The target is a SET domain-containing protein-lysine N-methyltransferase from Planctomycetia.

Target sequence: MASMRDVDDEDTGRRRSGTERRQKPRRRRTGAGDERPTRGARDKSVRIGATRVGKGVFARRRYPAEAVIGEIEGQIIDDPHYGSDYCMSIEDGRTLEPAAPFRYVNHSCEPNCEFDFFDLPDAGQTDTRRRVFLIALREIKPGEELTIDYNWAAASAIACRCQSPSCRGWIVDPGQLDALMARLAVLPSHDR

Starting nanobody, numbered sequentially along the chain: EVQLVESGGGVVQPGGSLRLSCAASGFTFSDYHMHWVRQAPGKGPEWVSSIFAYPDITLYADSVKGRFTISRDNSKNTLYLQMNSLRPEDTALYYCARTKRLFRSSEDLLRGLDYSSQGTLVTVSS

All structures and binding effects described here were predicted computationally, and none was measured.

## Design 1: positions 57, 59, 103 and 106

The binder's mutations were Ile57 to Thr, Leu59 to Tyr, Phe103 to Arg and Ser106 to Met. Ile57 had rested against target Gly70 and Phe133, and Leu59 against target Phe118, which the other two only grazed. Predicted affinity fell, and the starting nanobody remained the parent. No reliable binding mode emerged, possibly because hydrophobic packing was disturbed.

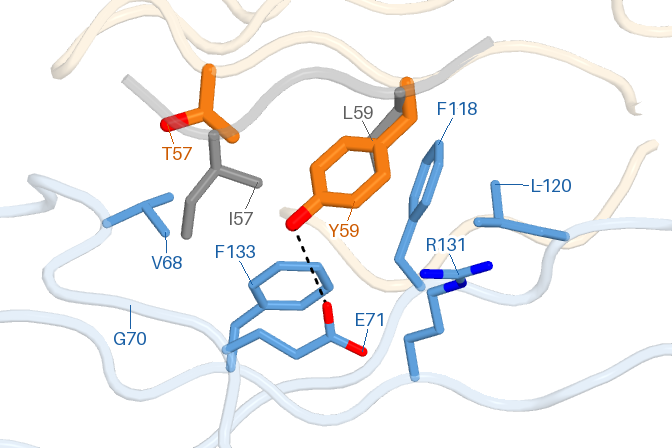
Leu59 to Tyr and Ile57 to Thr (old side chains gray, new orange) beside target Gly70, Phe118 and Phe133 (blue). Throughout, dashed lines are the polar contacts of just the one model drawn; only those that persist from model to model count as bonds in the text.

## Design 2: positions 56, 59, 104 and 106

This design combined Asp56 to Arg, Leu59 to Gln, Arg104 to Tyr and Ser106 to Leu. Asp56 had no consistent partner, whereas Arg104 formed salt bridges with target Glu91 and Asp116. The predicted loss was large, and the binder could not be placed reliably. Losing those bridges and Leu59's packing may both have contributed.

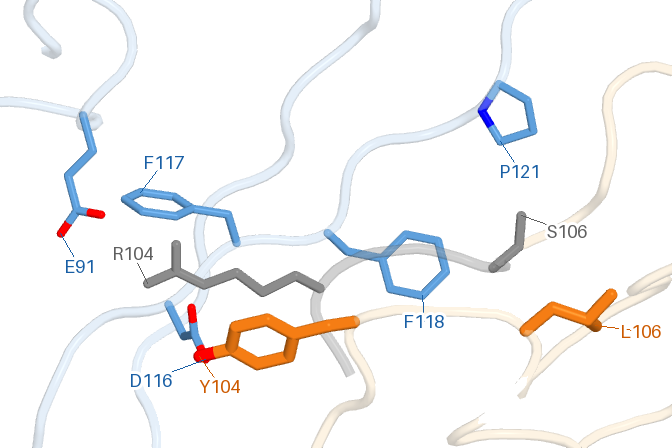
Arg104 to Tyr and Ser106 to Leu, overlaid on the parent's pose, near target Glu91, Asp116 and Phe118.

## Design 3: positions 52 and 102

Phe52 to His and Leu102 to Lys replaced two residues that lay against target Phe133, with Phe52 also reaching target Val68. The pair was predicted to weaken binding. The resulting pose was uncertain, but polar side chains probably suited this nonpolar patch poorly.

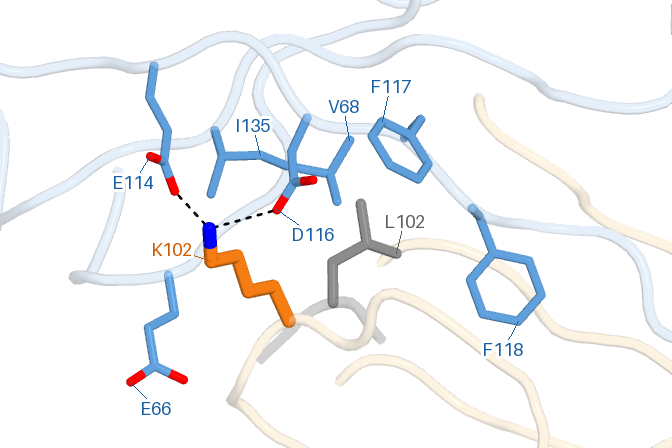
Leu102 to Lys among target Val68, Asp116, Phe117 and Ile135.

## Design 4: positions 52 and 101

Phe52 to Asn came with Arg101 to Glu, whose arginine had formed a salt bridge with target Glu66. This was a much poorer predicted binder, without a dependable pose. Charge repulsion and lost packing at position 52 were both plausible causes.

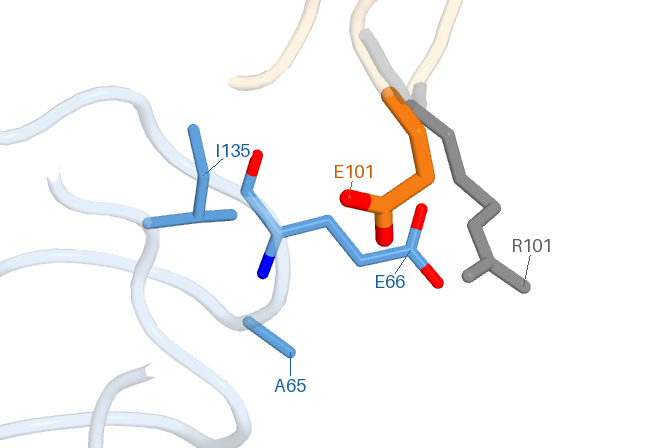
Arg101 to Glu, overlaid on the parent's pose, near target Ala65 and Glu66.

## Design 5: positions 100, 101, 102 and 105

The mutations were Lys100 to Arg, Arg101 to Glu, Leu102 to Pro and Ser105 to Asn. Arg101 and Leu102 had engaged target Glu66 and Phe133, respectively, while the others made only glancing contact. Predicted affinity dropped, and the model left the interface unresolved. Besides the charge reversal, proline may have distorted the loop.

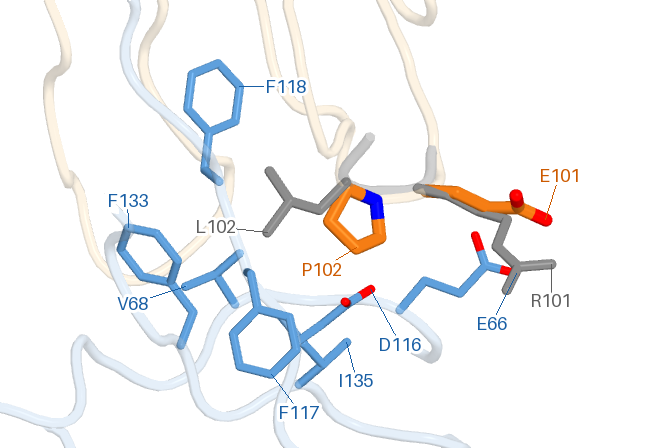
Leu102 to Pro and Arg101 to Glu, overlaid on the parent's pose, near target Glu66 and Phe133.

## Design 6: position 57

Ile57 to Val trimmed one carbon from the side chain touching target Gly70 and Phe133. The design was predicted to bind more weakly. Its geometry was uncertain, but isoleucine's extra reach appeared to matter.

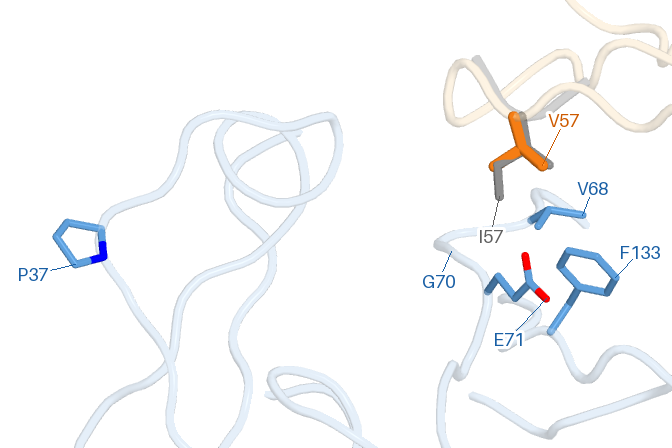
Ile57 to Val beside target Gly70, Glu71 and Phe133.

## Design 7: positions 31 and 33

Asp31 to Gln was paired with His33 to Arg. Asp31 had made a salt bridge with target Arg62, while His33 hydrogen-bonded to the backbone of target Glu66 and touched target Val68. Predicted affinity fell sharply, with no trustworthy pose. The missing charge pair or arginine's length could have been responsible.

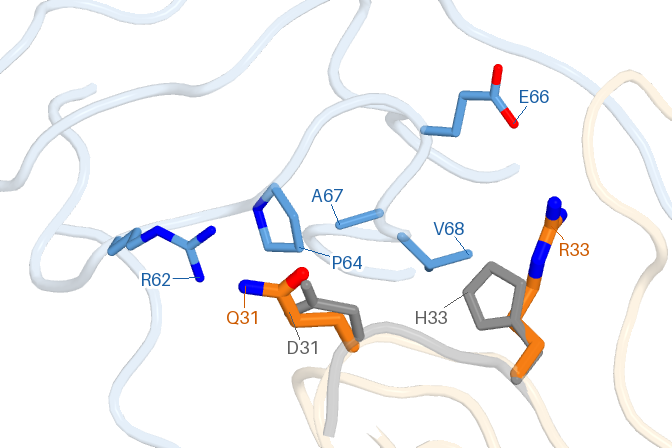
His33 to Arg and Asp31 to Gln, overlaid on the parent's pose, near target Arg62, Glu66 and Val68.

## Design 8: positions 33 and 52

His33 to Phe and Phe52 to Val altered two residues resting on target Val68. Predicted binding was essentially unchanged, so the parent stayed. Both replacements still met Val68, but their links to target Glu66 and Phe133 disappeared. The binder shifted, bringing its Thr58 backbone and Leu59 against target Arg131, which may have compensated.

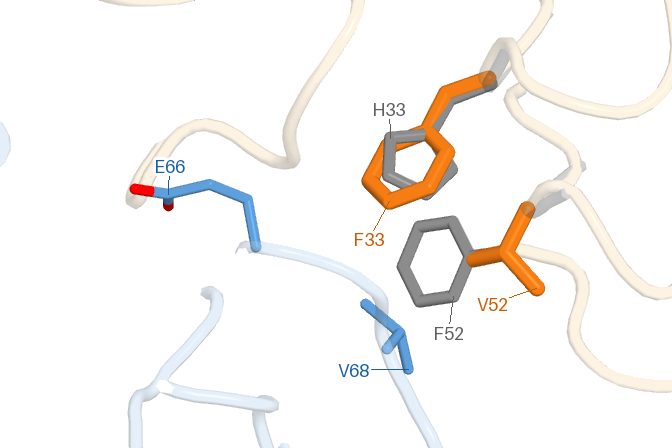
His33 to Phe and Phe52 to Val near target Glu66 and Val68, with the parent overlaid on the new pose.

## Design 9: position 56

Asp56 to Pro changed a residue with no lasting target contact. The result was a predicted loss and an ill-defined complex. Contacts did not explain this, although proline may have constrained the loop carrying binder Ile57.

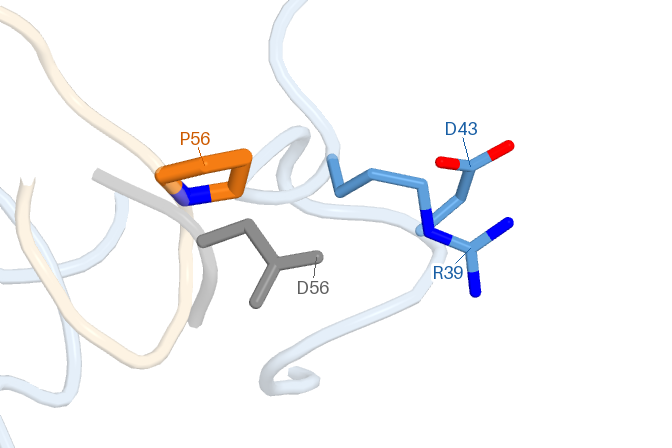
Asp56 to Pro with target Arg39 and Asp43.

## Design 10: positions 100, 106, 110 and 113

This design made Lys100 to Arg, Ser106 to Thr, Leu110 to Ile and Leu113 to Ile. Lys100 had skimmed target Ala65 and Glu66, Ser106 had skimmed target Phe118 and Pro121, and neither leucine had a regular partner. Predicted affinity rose greatly, and this became the parent.

Arg100 hydrogen-bonded to the backbone of target Ala65, and Thr106 settled against target Phe118 and Pro121. Neither new isoleucine engaged the target consistently. In a shifted pose, binder Leu102 gained target Asp116 and Phe117, while binder Ile57 lost target Phe133. Closer loop packing was a likely reason, but no single mutation could be credited.

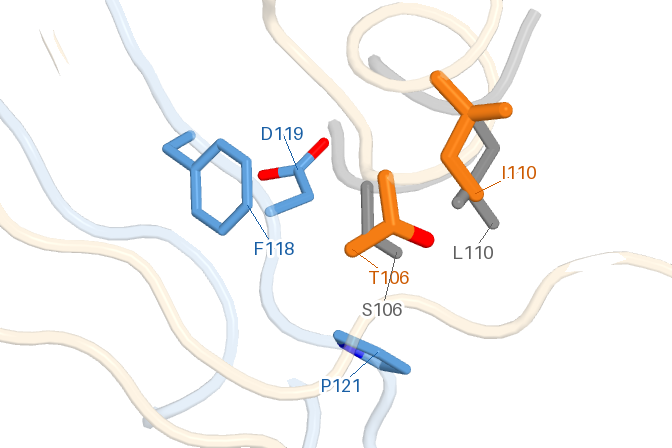
Ser106 to Thr and Leu110 to Ile with target Phe118, Asp119 and Pro121.

## Design 11: positions 57 and 101

Ile57 to Val was combined with Arg101 to Gly. In the new parent, these residues leaned on target Gly70 and Glu66, respectively. The combination was predicted to weaken binding. Val57 met target Phe133 instead, Gly101 scarcely reached Glu66, and binder Arg104 lost its packing on target Asp116. New contacts between binder Asp62 and target Ala123 apparently did not compensate.

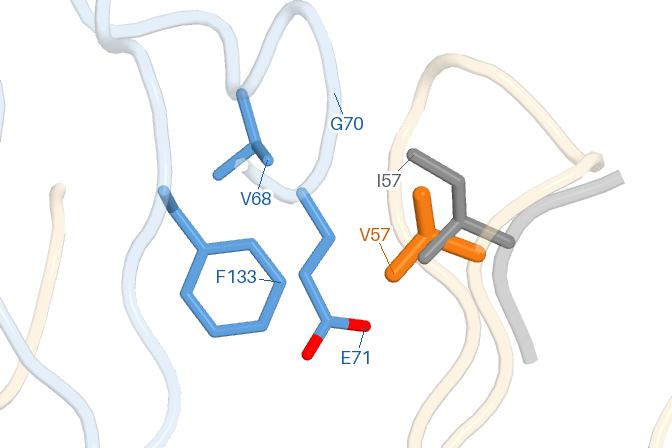
Ile57 to Val near target Val68, Gly70 and Phe133.

## Design 12: position 33

His33 to Asn removed a ring that lay against target Val68. The design was predicted to bind more tightly and became the parent. Asn33 had no persistent contact, but binder Pro55 gained target Gly70, and binder Ile57 gained target Glu71 and Phe133. Although binder Asp31 left target Pro64, the smaller residue may have let the neighbouring loop seat better.

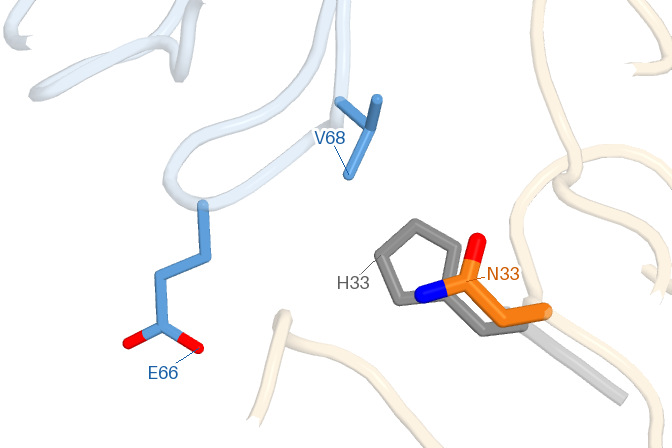
His33 to Asn beside target Glu66 and Val68.

## Design 13: positions 55 and 102

Pro55 to Phe and Leu102 to Trp enlarged two side chains. Pro55 had touched target Gly70, and Leu102 had nestled among target Val68, Asp116, Phe117, Phe133 and Ile135. A large predicted loss followed. Both aromatics found contacts, including target Val68 and Phe133, but binder Trp47 lost target Phe118, and binder Ile57 lost target Gly70 and Phe133. The added bulk seemed to displace existing packing.

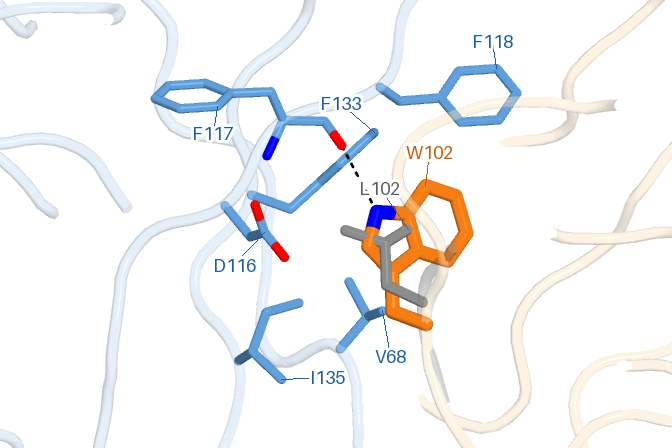
Leu102 to Trp among target Val68, Phe117, Phe118, Phe133 and Ile135.

## Design 14: position 59

Leu59 to Asp put a charge where leucine had covered target Phe118 and Phe133. The mutation was predicted to weaken binding greatly. Asp59 formed a salt bridge with target Arg131 and touched target Leu120, but left both rings, and binder Pro55, Ile57 and Thr106 each lost some packing. The bridge was probably a poor exchange for hydrophobic contact.

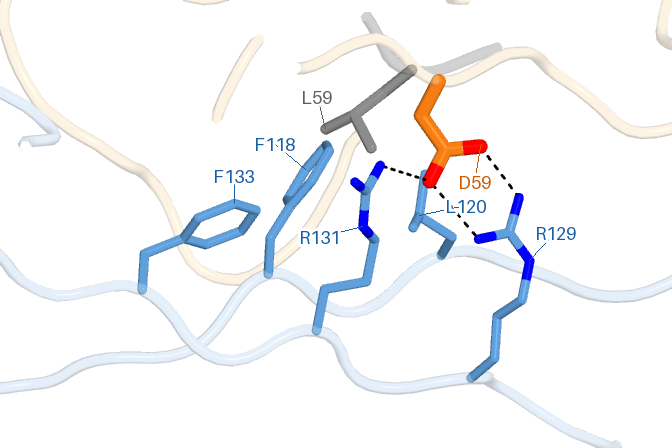
Leu59 to Asp near target Phe118, Leu120, Arg131 and Phe133.

## Design 15: positions 104 and 105

Arg104 to Ile came with Ser105 to Tyr. Arg104 had bridged target Glu91 and Asp116 and paired backbones with target Asp119, while Ser105 only brushed the surface. This was a far poorer predicted binder, with no credible pose. As in design 2, lost salt bridges were a likely cause, though neither design isolated Arg104.

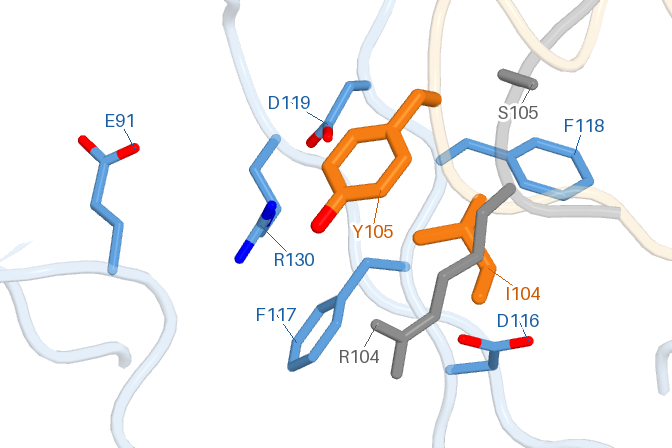
Arg104 to Ile and Ser105 to Tyr near target Glu91, Asp116 and Asp119.

## Design 16: positions 55 and 100

Pro55 to Ala accompanied Arg100 to Lys, a return to the starting residue. In the parent, Pro55 touched target Gly70 and Arg100 touched target Pro64. Predicted affinity rose, and both mutations were kept. Ala55 lay against target Val68, while Lys100 only grazed target Glu66. A smaller, less constrained residue at 55 may have fitted better, but the two effects were not separated.

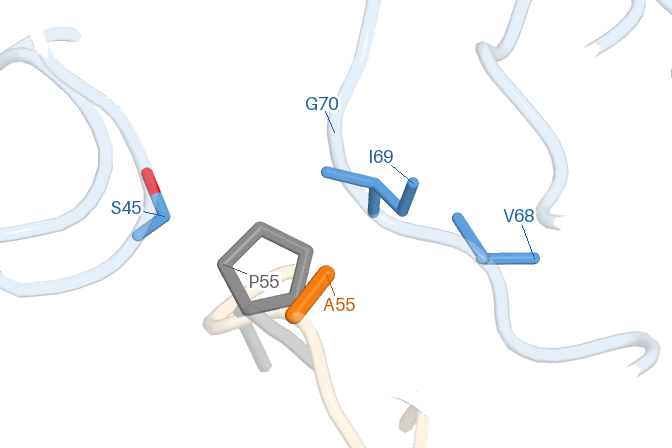
Pro55 to Ala beside target Val68, Ile69 and Gly70.

## What the predictions favored

Design 16 was the best overall and a far better predicted binder than the start. It carried His33 to Asn, Pro55 to Ala, Ser106 to Thr, Leu110 to Ile and Leu113 to Ile.

Final sequence: EVQLVESGGGVVQPGGSLRLSCAASGFTFSDYNMHWVRQAPGKGPEWVSSIFAYADITLYADSVKGRFTISRDNSKNTLYLQMNSLRPEDTALYYCARTKRLFRSTEDLIRGIDYSSQGTLVTVSS

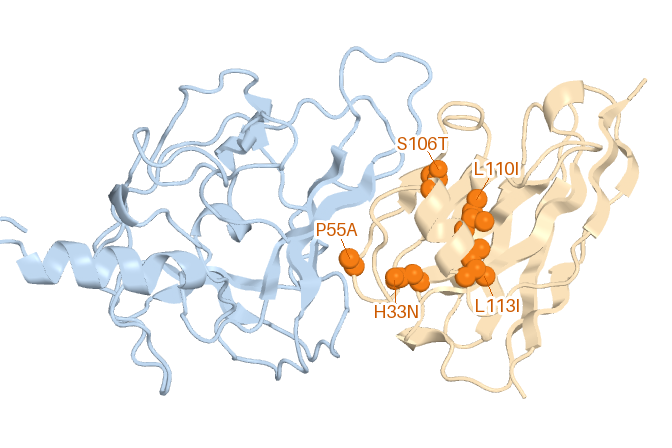
The final complex, with the target pale blue, the binder pale orange and side chains that differ from the start as orange spheres.

The confidently modelled interface centred on hydrophobic strand residues of the target. Binder Phe52, Ala55, Ile57 and Leu102 covered the patch around target Val68 and Phe133, while binder Trp47, Leu59, Thr106 and Leu109 surrounded target Phe118. Salt bridges joined binder Arg104 to target Glu91 and Asp116, and binder Asp62 to target Arg129.

Single mutations gave the clearest preferences in the binder: Ile over Val at 57, Leu over Asp at 59, Asn over His at 33, and Asp over Pro at 56. Combined mutations more tentatively favored a nonpolar residue at 52, Ala at 55, Leu at 102, Thr at 106, and Arg at 101 and 104. Overall, the predictions favored modest changes in shape that preserved neighbouring contacts. They argued against charges on the hydrophobic patch, an acid facing target Glu66, and large aromatics at binder positions 55 and 102 together.